# Editing a helical minibinder against UPF0102 protein C8D99_101180

A tryptophan, with a methionine beside it, is the landmark of this site on UPF0102 protein C8D99_101180 from Synergistales. The binder is a helical miniprotein of 87 residues. Every structure and binding effect described here is computed, and none is measured.

Target sequence: MTAEHLERGRRGEEIAAAYLADLGWKILDRNVVFRGGELDVVALSGGELVVVEVRTRSEGWMQRGEESVGPRKLGRLVRAGRRYVEARGWDGPWRIDILSVTLHPGKDASVERFEDVTAGAYLT

Starting binder sequence: MTLEEARKFVEEAREKLEKYQELYENGEEVDEDEMRELMKEIQNYMAGLVEMYKTANEEEKKEIEELKKELERIFYKVYRLLNLIQQ

Backbone model:
Amino acid sequence: MTAEHLERGRRGEEIAAAYLADLGWKILDRNVVFRGGELDVVALSGGELVVVEVRTRSEGWMQRGEESVGPRKLGRLVRAGRRYVEARGWDGPWRIDILSVTLHPGKDASVERFEDVTAGAYLT
Amino acid sequence: MTLEEARKFVEEAREKLEKYQELYENGEEVDEDEMRELMKEIQNYMAGLVEMYKTANEEEKKEIEELKKELERIFYKVYRLLNLIQQ
Repeated sequence: MTAEHLERGRRGEEIAAAYLADLGWKILDRNVVFRGGELDVVALSGGELVVVEVRTRSEGWMQRGEESVGPRKLGRLVRAGRRYVEARGWDGPWRIDILSVTLHPGKDASVERFEDVTAGAYLT
Repeated sequence: MTLEEARKFVEEAREKLEKYQELYENGEEVDEDEMRELMKEIQNYMAGLVEMYKTANEEEKKEIEELKKELERIFYKVYRLLNLIQQ
């Protein structure tokens, strides 16, 4: 993993955190690593817990072939999110969102949020 | 693949998603295999857009980026609906 990738990831997560805070969400955890997997951001949107996967794109992302979150990654997020919710003792609703952050040189980043990509993460 | 072909595919994919959503909302059966094939086709078209980008001019690059973003939106919505159906 290159220094440029780590730096882009940090900038994307900082932008994501600010974006979520501007929505009025409360950030509970960031960069969670546990036996059940990895989660980028966990936040509260009112009474709902939201696992937010942050995807950062910079200039040249098309040329580098940076990919969307595919079905295998989405499946891993569901499993990790469920284990996180169980470990936290969360009884309420929860979901998984994807936050796509596009960095623009000399301009504000573009942020797009794809809500509830896994249909409520099967709150079983 | 051409930009015109990609534009037409995006329109087709959007129409298919709307059809699946209507069927689901009406309690009607939705063909899950067709939905999975659409997801695969979307991924193939996105890969083609990445290839086109390498030799595109600046106007084309902007359109290619938007087409890929639109396909990503459709992909996530089809994936979400497929999960709802499988519950």

Each candidate is made from the working design, the best binder so far, and is compared with it. Edits always refer to the binder.

## 1. R73H

Problem: Binder Arg73, on helix 3, forms a salt bridge with target Glu112 and rests against Phe114. How does histidine compare?

Solution: Predicted affinity is about the same, and Arg73 stays. His73 touches both target residues and hydrogen-bonds to Glu112, which suggests that another polar contact can replace the salt bridge.

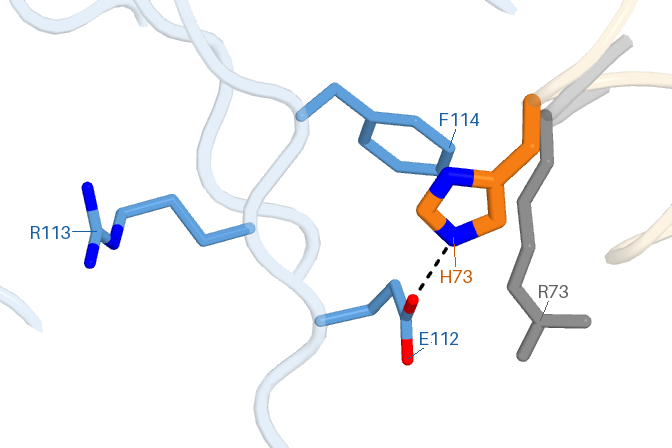
R73H beside target Glu112 and Phe114, with the old side chain gray, the new one orange and target residues blue. These views use one predicted model apiece and draw its polar contacts as dashes; a bond that most other predictions lack is treated as absent in the text.

## 2. Y76N

Problem: Binder Tyr76, on helix 3, lies against target Val69, Ile98, Phe114 and Val117 and hydrogen-bonds to the Val69 backbone. What does asparagine do here?

Solution: Predicted affinity falls sharply, and the edit is dropped. The binder can no longer be placed reliably. Asparagine is probably too short and polar to cover this hydrophobic patch.

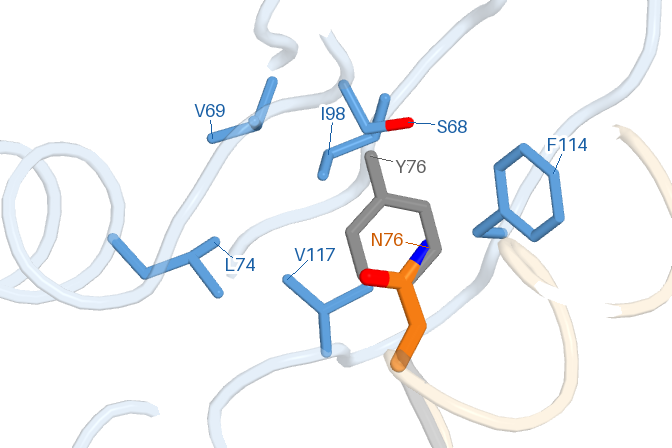
Y76N laid onto the working design's pose, among target Val69, Leu74, Ile98, Phe114 and Val117.

## 3. R80A

Problem: One turn further along, binder Arg80 pairs with the charge of target Asp116, hydrogen-bonds to its backbone and touches Val117 and Ala119. What follows from a change to alanine?

Solution: The candidate is disfavored by the calculation, so Arg80 remains. No dependable pose emerges, plausibly because a methyl group offers neither the reach nor the hydrogen bonds of arginine.

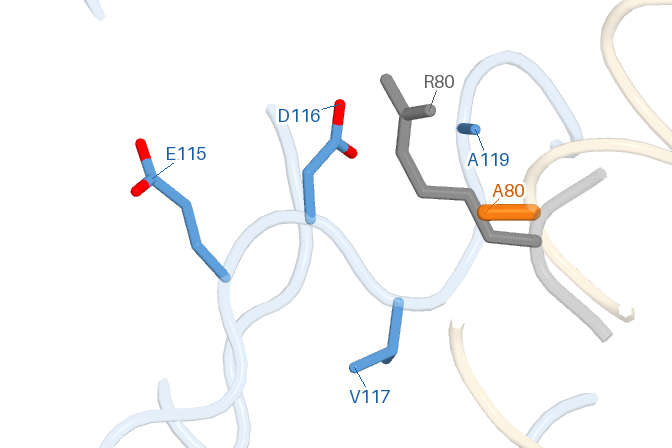
R80A near target Glu115, Asp116, Val117 and Ala119.

## 4. K68H+Y76L

Problem: On helix 3, binder Lys68 touches target Trp61 and Met62 near the likewise positive Arg57, while binder Tyr76 covers the hydrophobic patch. How do histidine at 68 and leucine at 76 fare together?

Solution: Predicted affinity rises, and this becomes the working design. His68 keeps the contacts with target Trp61 and Met62 and hydrogen-bonds to Ser68. Leu76 gives up the backbone hydrogen bond but covers the same patch plus target Leu74. Reduced charge repulsion and a closer nonpolar fit may both contribute, though neither edit is tested alone.

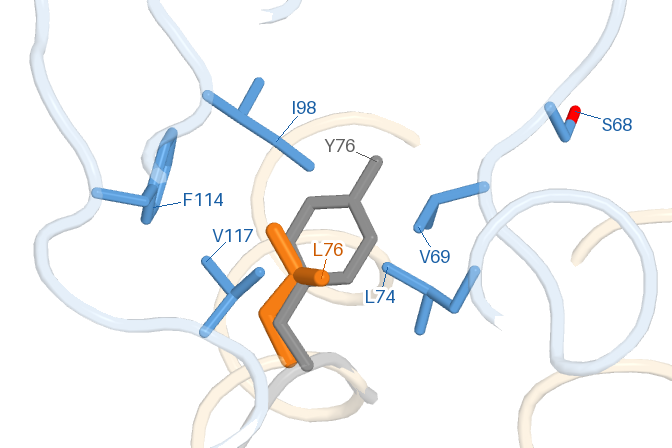
Y76L among target Val69, Leu74, Ile98, Phe114 and Val117.

## 5. N83Y

Problem: Late in helix 3, binder Asn83 touches target Thr118 and hydrogen-bonds to its backbone. What happens with tyrosine?

Solution: This candidate is far inferior by the score and is set aside. Tyr83 still touches Thr118, but the hydrogen bond disappears, as does one from binder Gln87 to the target's Ala119 backbone. A compact amide seems to suit this loop better than a bulky ring.

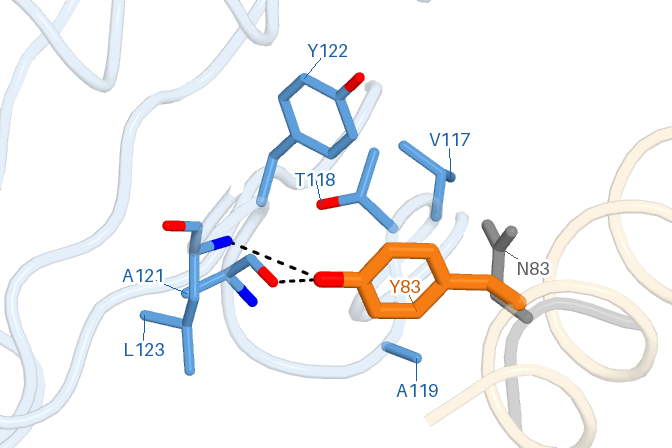
N83Y beside target Thr118, Ala119, Ala121 and Tyr122.

## 6. E72M+Y79I

Problem: In the middle of helix 3, binder Glu72 forms salt bridges with target Arg55 and Arg57 and touches Val69. Binder Tyr79 meets target Leu74 and Thr118. What comes of methionine at 72 and isoleucine at 79?

Solution: Predicted affinity is much lower, and neither edit is kept. The pose becomes uncertain. Depriving the arginines of their negative partner is a likely cause, but losing the ring at 79 could also matter.

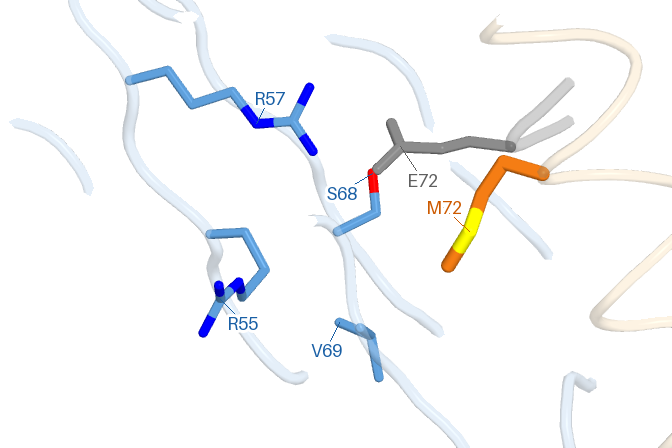
E72M near target Arg55, Arg57, Ser68 and Val69.

## 7. M46F+R80M

Problem: Binder Met46, on helix 2, only grazes target Val69. Binder Arg80 bonds with target Asp116 and touches Val117 and Ala119. How do phenylalanine at 46 and methionine at 80 compare?

Solution: The calculation strongly disfavors the pair, and both are discarded. The binder shifts, with Phe46 against target Ser68 and Met80 against target Val78, Val117 and Thr118. Losing arginine's polar contacts may be costly, as with R80A, although the added bulk at 46 could share the blame.

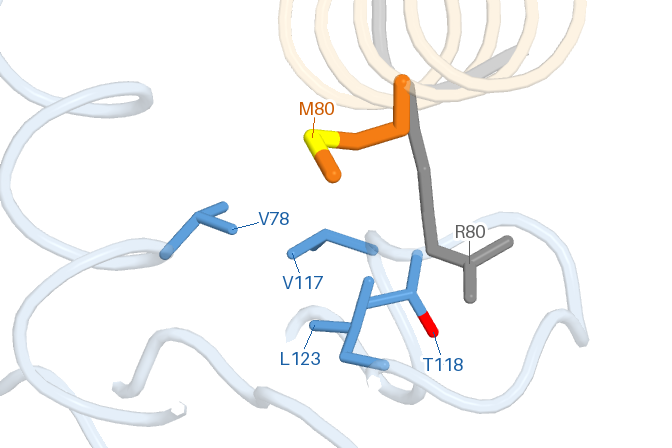
R80M near target Val78, Val117 and Thr118, with the old binder laid onto the new pose.

## 8. K69M

Problem: Binder Lys69, on helix 3, makes only glancing contact with target Thr102. What does methionine change?

Solution: The candidate is superior by the score and becomes the working design. Met69 lies against target Trp61, and binder Glu65 gains hydrogen bonds to the backbone of target Gly60 and Trp61. Some contacts with target Ser68 and Val69 are lost, including the hydrogen bond from binder His68. A flexible nonpolar chain on the tryptophan ring probably helps seat this part of the helix.

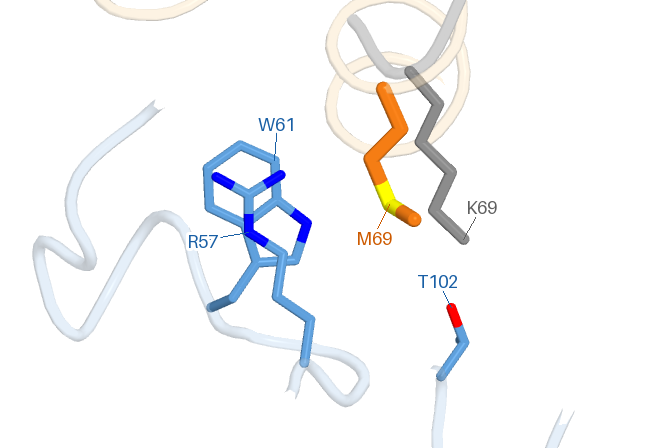
K69M with target Arg57, Trp61 and Thr102.

## 9. E29K

Problem: Binder Glu29 sits in a loop and has no lasting contact with the target. Does reversing its charge with lysine matter?

Solution: Predicted affinity falls, so Glu29 stays. Lys29 makes no consistent contact either, and the contacts do not explain the result.

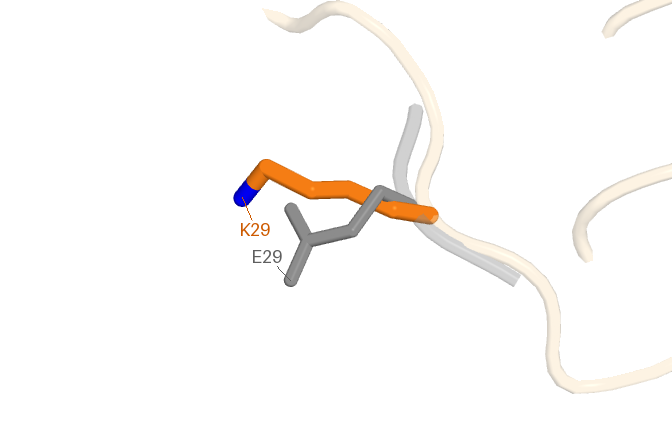
E29K, with no target residue close enough to be drawn.

## 10. Y53L

Problem: From helix 2, binder Tyr53 leans on target Met62 and Gln63. How does leucine fare?

Solution: Leucine is inferior by the score and is not carried forward. Leu53 touches the same residues, and binder Lys61 now reaches target Gln63. The broader tyrosine ring may cover this surface more fully.

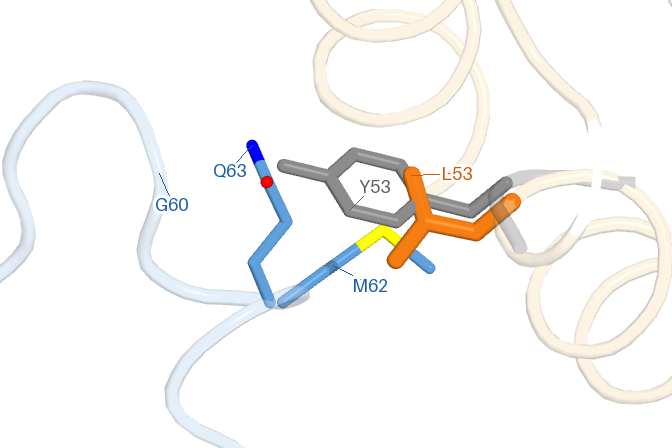
Y53L beside target Gly60, Met62 and Gln63.

## 11. Y79F

Problem: Binder Tyr79 rests on target Leu74 and Thr118. What is the effect of phenylalanine, which lacks the hydroxyl?

Solution: Predicted affinity holds about level, and the working design keeps Tyr79. Phe79 retains those contacts and adds target Val117 and Tyr122. The hydroxyl appears dispensable, and the extra contacts bring no clear gain.

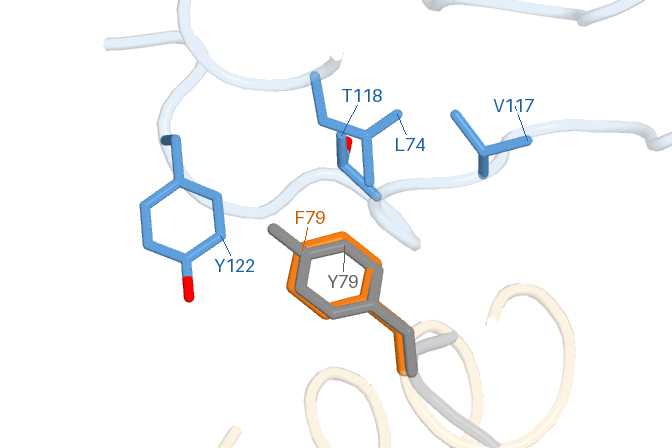
Y79F among target Leu74, Val117, Thr118 and Tyr122.

## 12. H68F

Problem: Binder His68 sits against target Trp61 and Met62. What happens when its ring is exchanged for that of phenylalanine?

Solution: Predicted affinity falls steeply, and His68 is retained. With no trustworthy pose, the reason is uncertain. Lysine and histidine both offer polar groups, so a bulky, wholly nonpolar ring may fit poorly here.

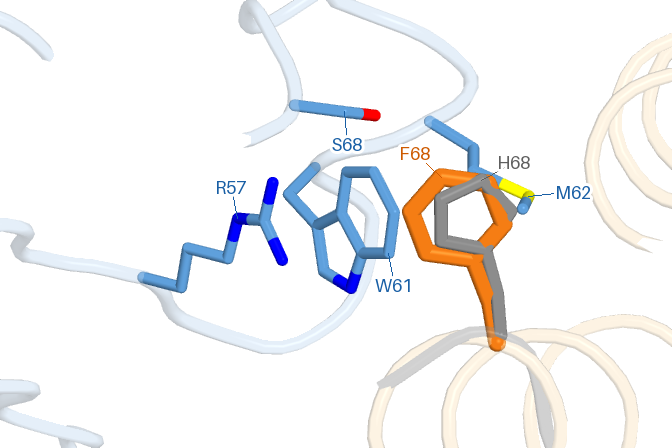
H68F laid onto the working design's pose, near target Arg57, Trp61, Met62 and Ser68.

## 13. M46I

Problem: In the working design, binder Met46 on helix 2 has no persistent target contact. What does isoleucine do?

Solution: Predicted affinity is higher, and Ile46 joins the working design. It has no persistent target contact either, so direct contacts offer no explanation. An effect on packing between the binder's helices is possible.

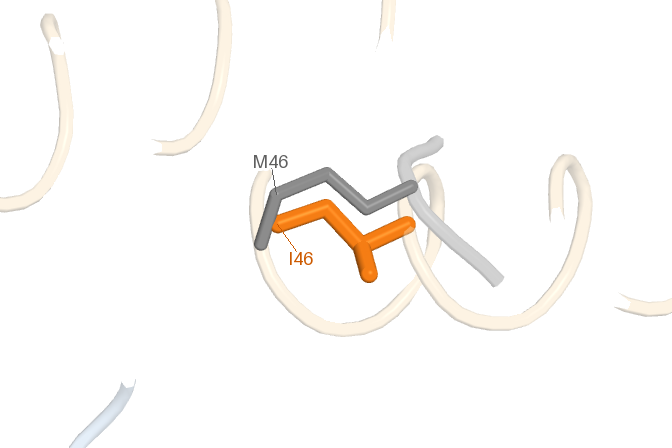
M46I, with no target residue near enough to show.

## 14. E72D

Problem: Binder Glu72 pairs with target Arg55 and Arg57 and now touches Ser68. How does aspartate, with the same charge on a shorter chain, compare?

Solution: It is heavily disfavored by the calculation, leaving Glu72 in place. Asp72 merely brushes target Ser68 and Val69, and the salt bridges vanish. The charge apparently needs the length of glutamate to reach the arginines.

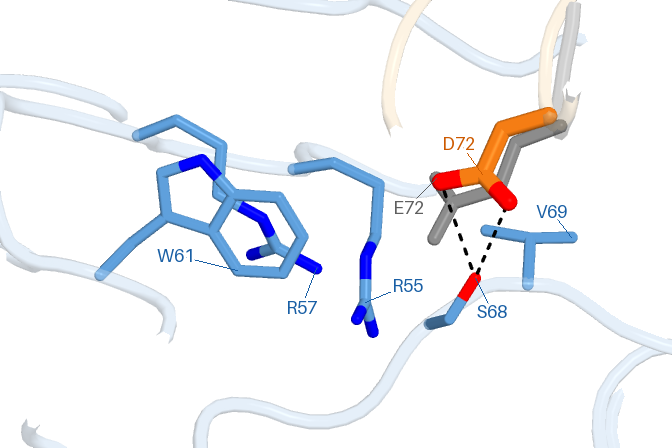
E72D with target Arg55, Arg57, Ser68 and Val69.

## 15. R73Y

Problem: Binder Arg73 lies against target Glu112 and Phe114, forming a salt bridge with the glutamate. What follows from tyrosine?

Solution: Predicted affinity is far lower, and the edit is rejected. Tyr73 touches both residues without the salt bridge, and some contacts with target Gly60 and Gln63 disappear. Histidine loses that bridge at no clear cost, so the likelier trouble is tyrosine's bulk or its failure to hydrogen-bond to Glu112.

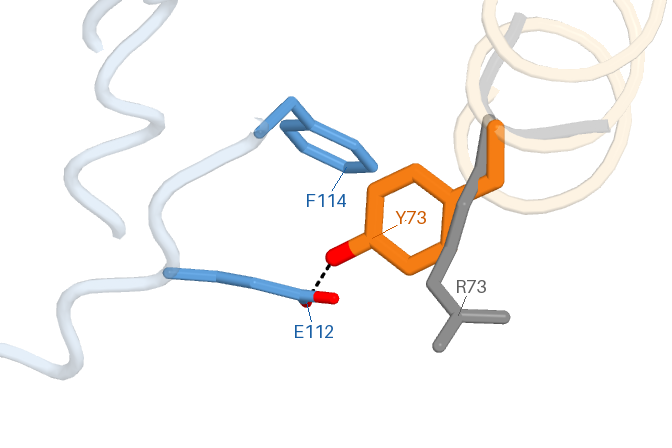
R73Y beside target Glu112 and Phe114.

## 16. L23K+L76Y

Problem: Binder Leu23, on helix 1, has no regular target contact, while Leu76 meets target Val69, Leu74, Ile98 and Phe114. What results from lysine at 23 and a return to tyrosine at 76?

Solution: By the score, the pair is greatly inferior, and both leucines stay. Tyr76 hydrogen-bonds to target Arg55 and trades Leu74 for Val117, while some contacts with Gly60 and Gln63 are lost. The larger ring may fit less well, or Lys23 may disturb the binder's fold. This candidate cannot separate the two.

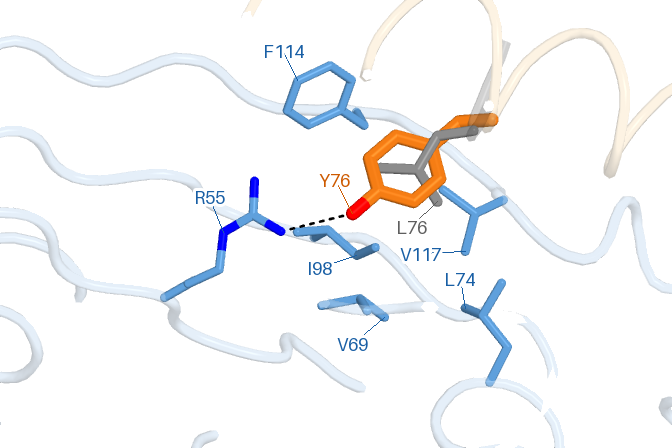
L76Y among target Arg55, Val69, Leu74, Ile98, Phe114 and Val117.

## The final design

The best design is candidate 13, carrying M46I+K68H+K69M+Y76L. Its predicted affinity is much higher than that of the starting binder, and its interface is modelled with confidence.

Final binder sequence: MTLEEARKFVEEAREKLEKYQELYENGEEVDEDEMRELMKEIQNYIAGLVEMYKTANEEEKKEIEELHMELERIFLKVYRLLNLIQQ

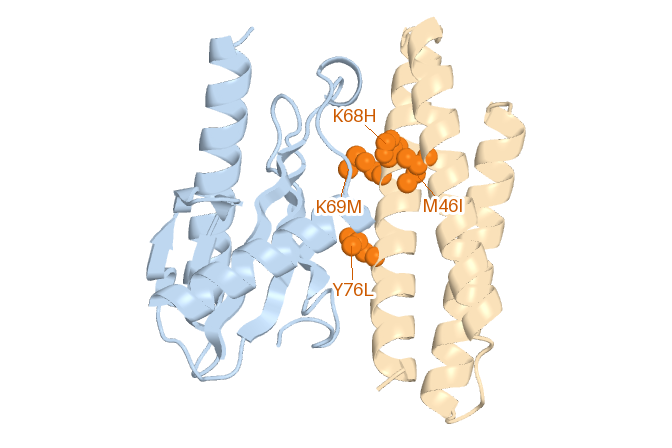
The whole final complex, with the target pale blue, the binder pale orange and side chains that differ from the start as orange spheres.

## What this target wants

The predictions favor a binder whose helix 3 carries most of the interface. At its center, they prefer glutamate at 72, long enough to reach target Arg55 and Arg57, and a hydrophobic residue at 76 for target Val69, Leu74, Ile98 and Phe114. Leucine looks best there, although its comparisons with tyrosine always include another edit.

Around target Trp61 and Met62, the favored binder residues are methionine at 69, tyrosine at 53 and histidine at 68, with Glu65 bonding to the target backbone. Along target residues 115 to 119, the predictions favor side chains that donate hydrogen bonds to the backbone: arginine at binder position 80 and asparagine at 83. Position 73 accepts arginine or histidine, and 79 accepts tyrosine or phenylalanine. Isoleucine at 46 and glutamate at 29 are preferred for reasons the contacts leave open.

The predictions argue against shortening the side chains at 72 and 80, putting a small polar residue at 76, and introducing phenylalanine at 68 or tyrosine at 73 or 83.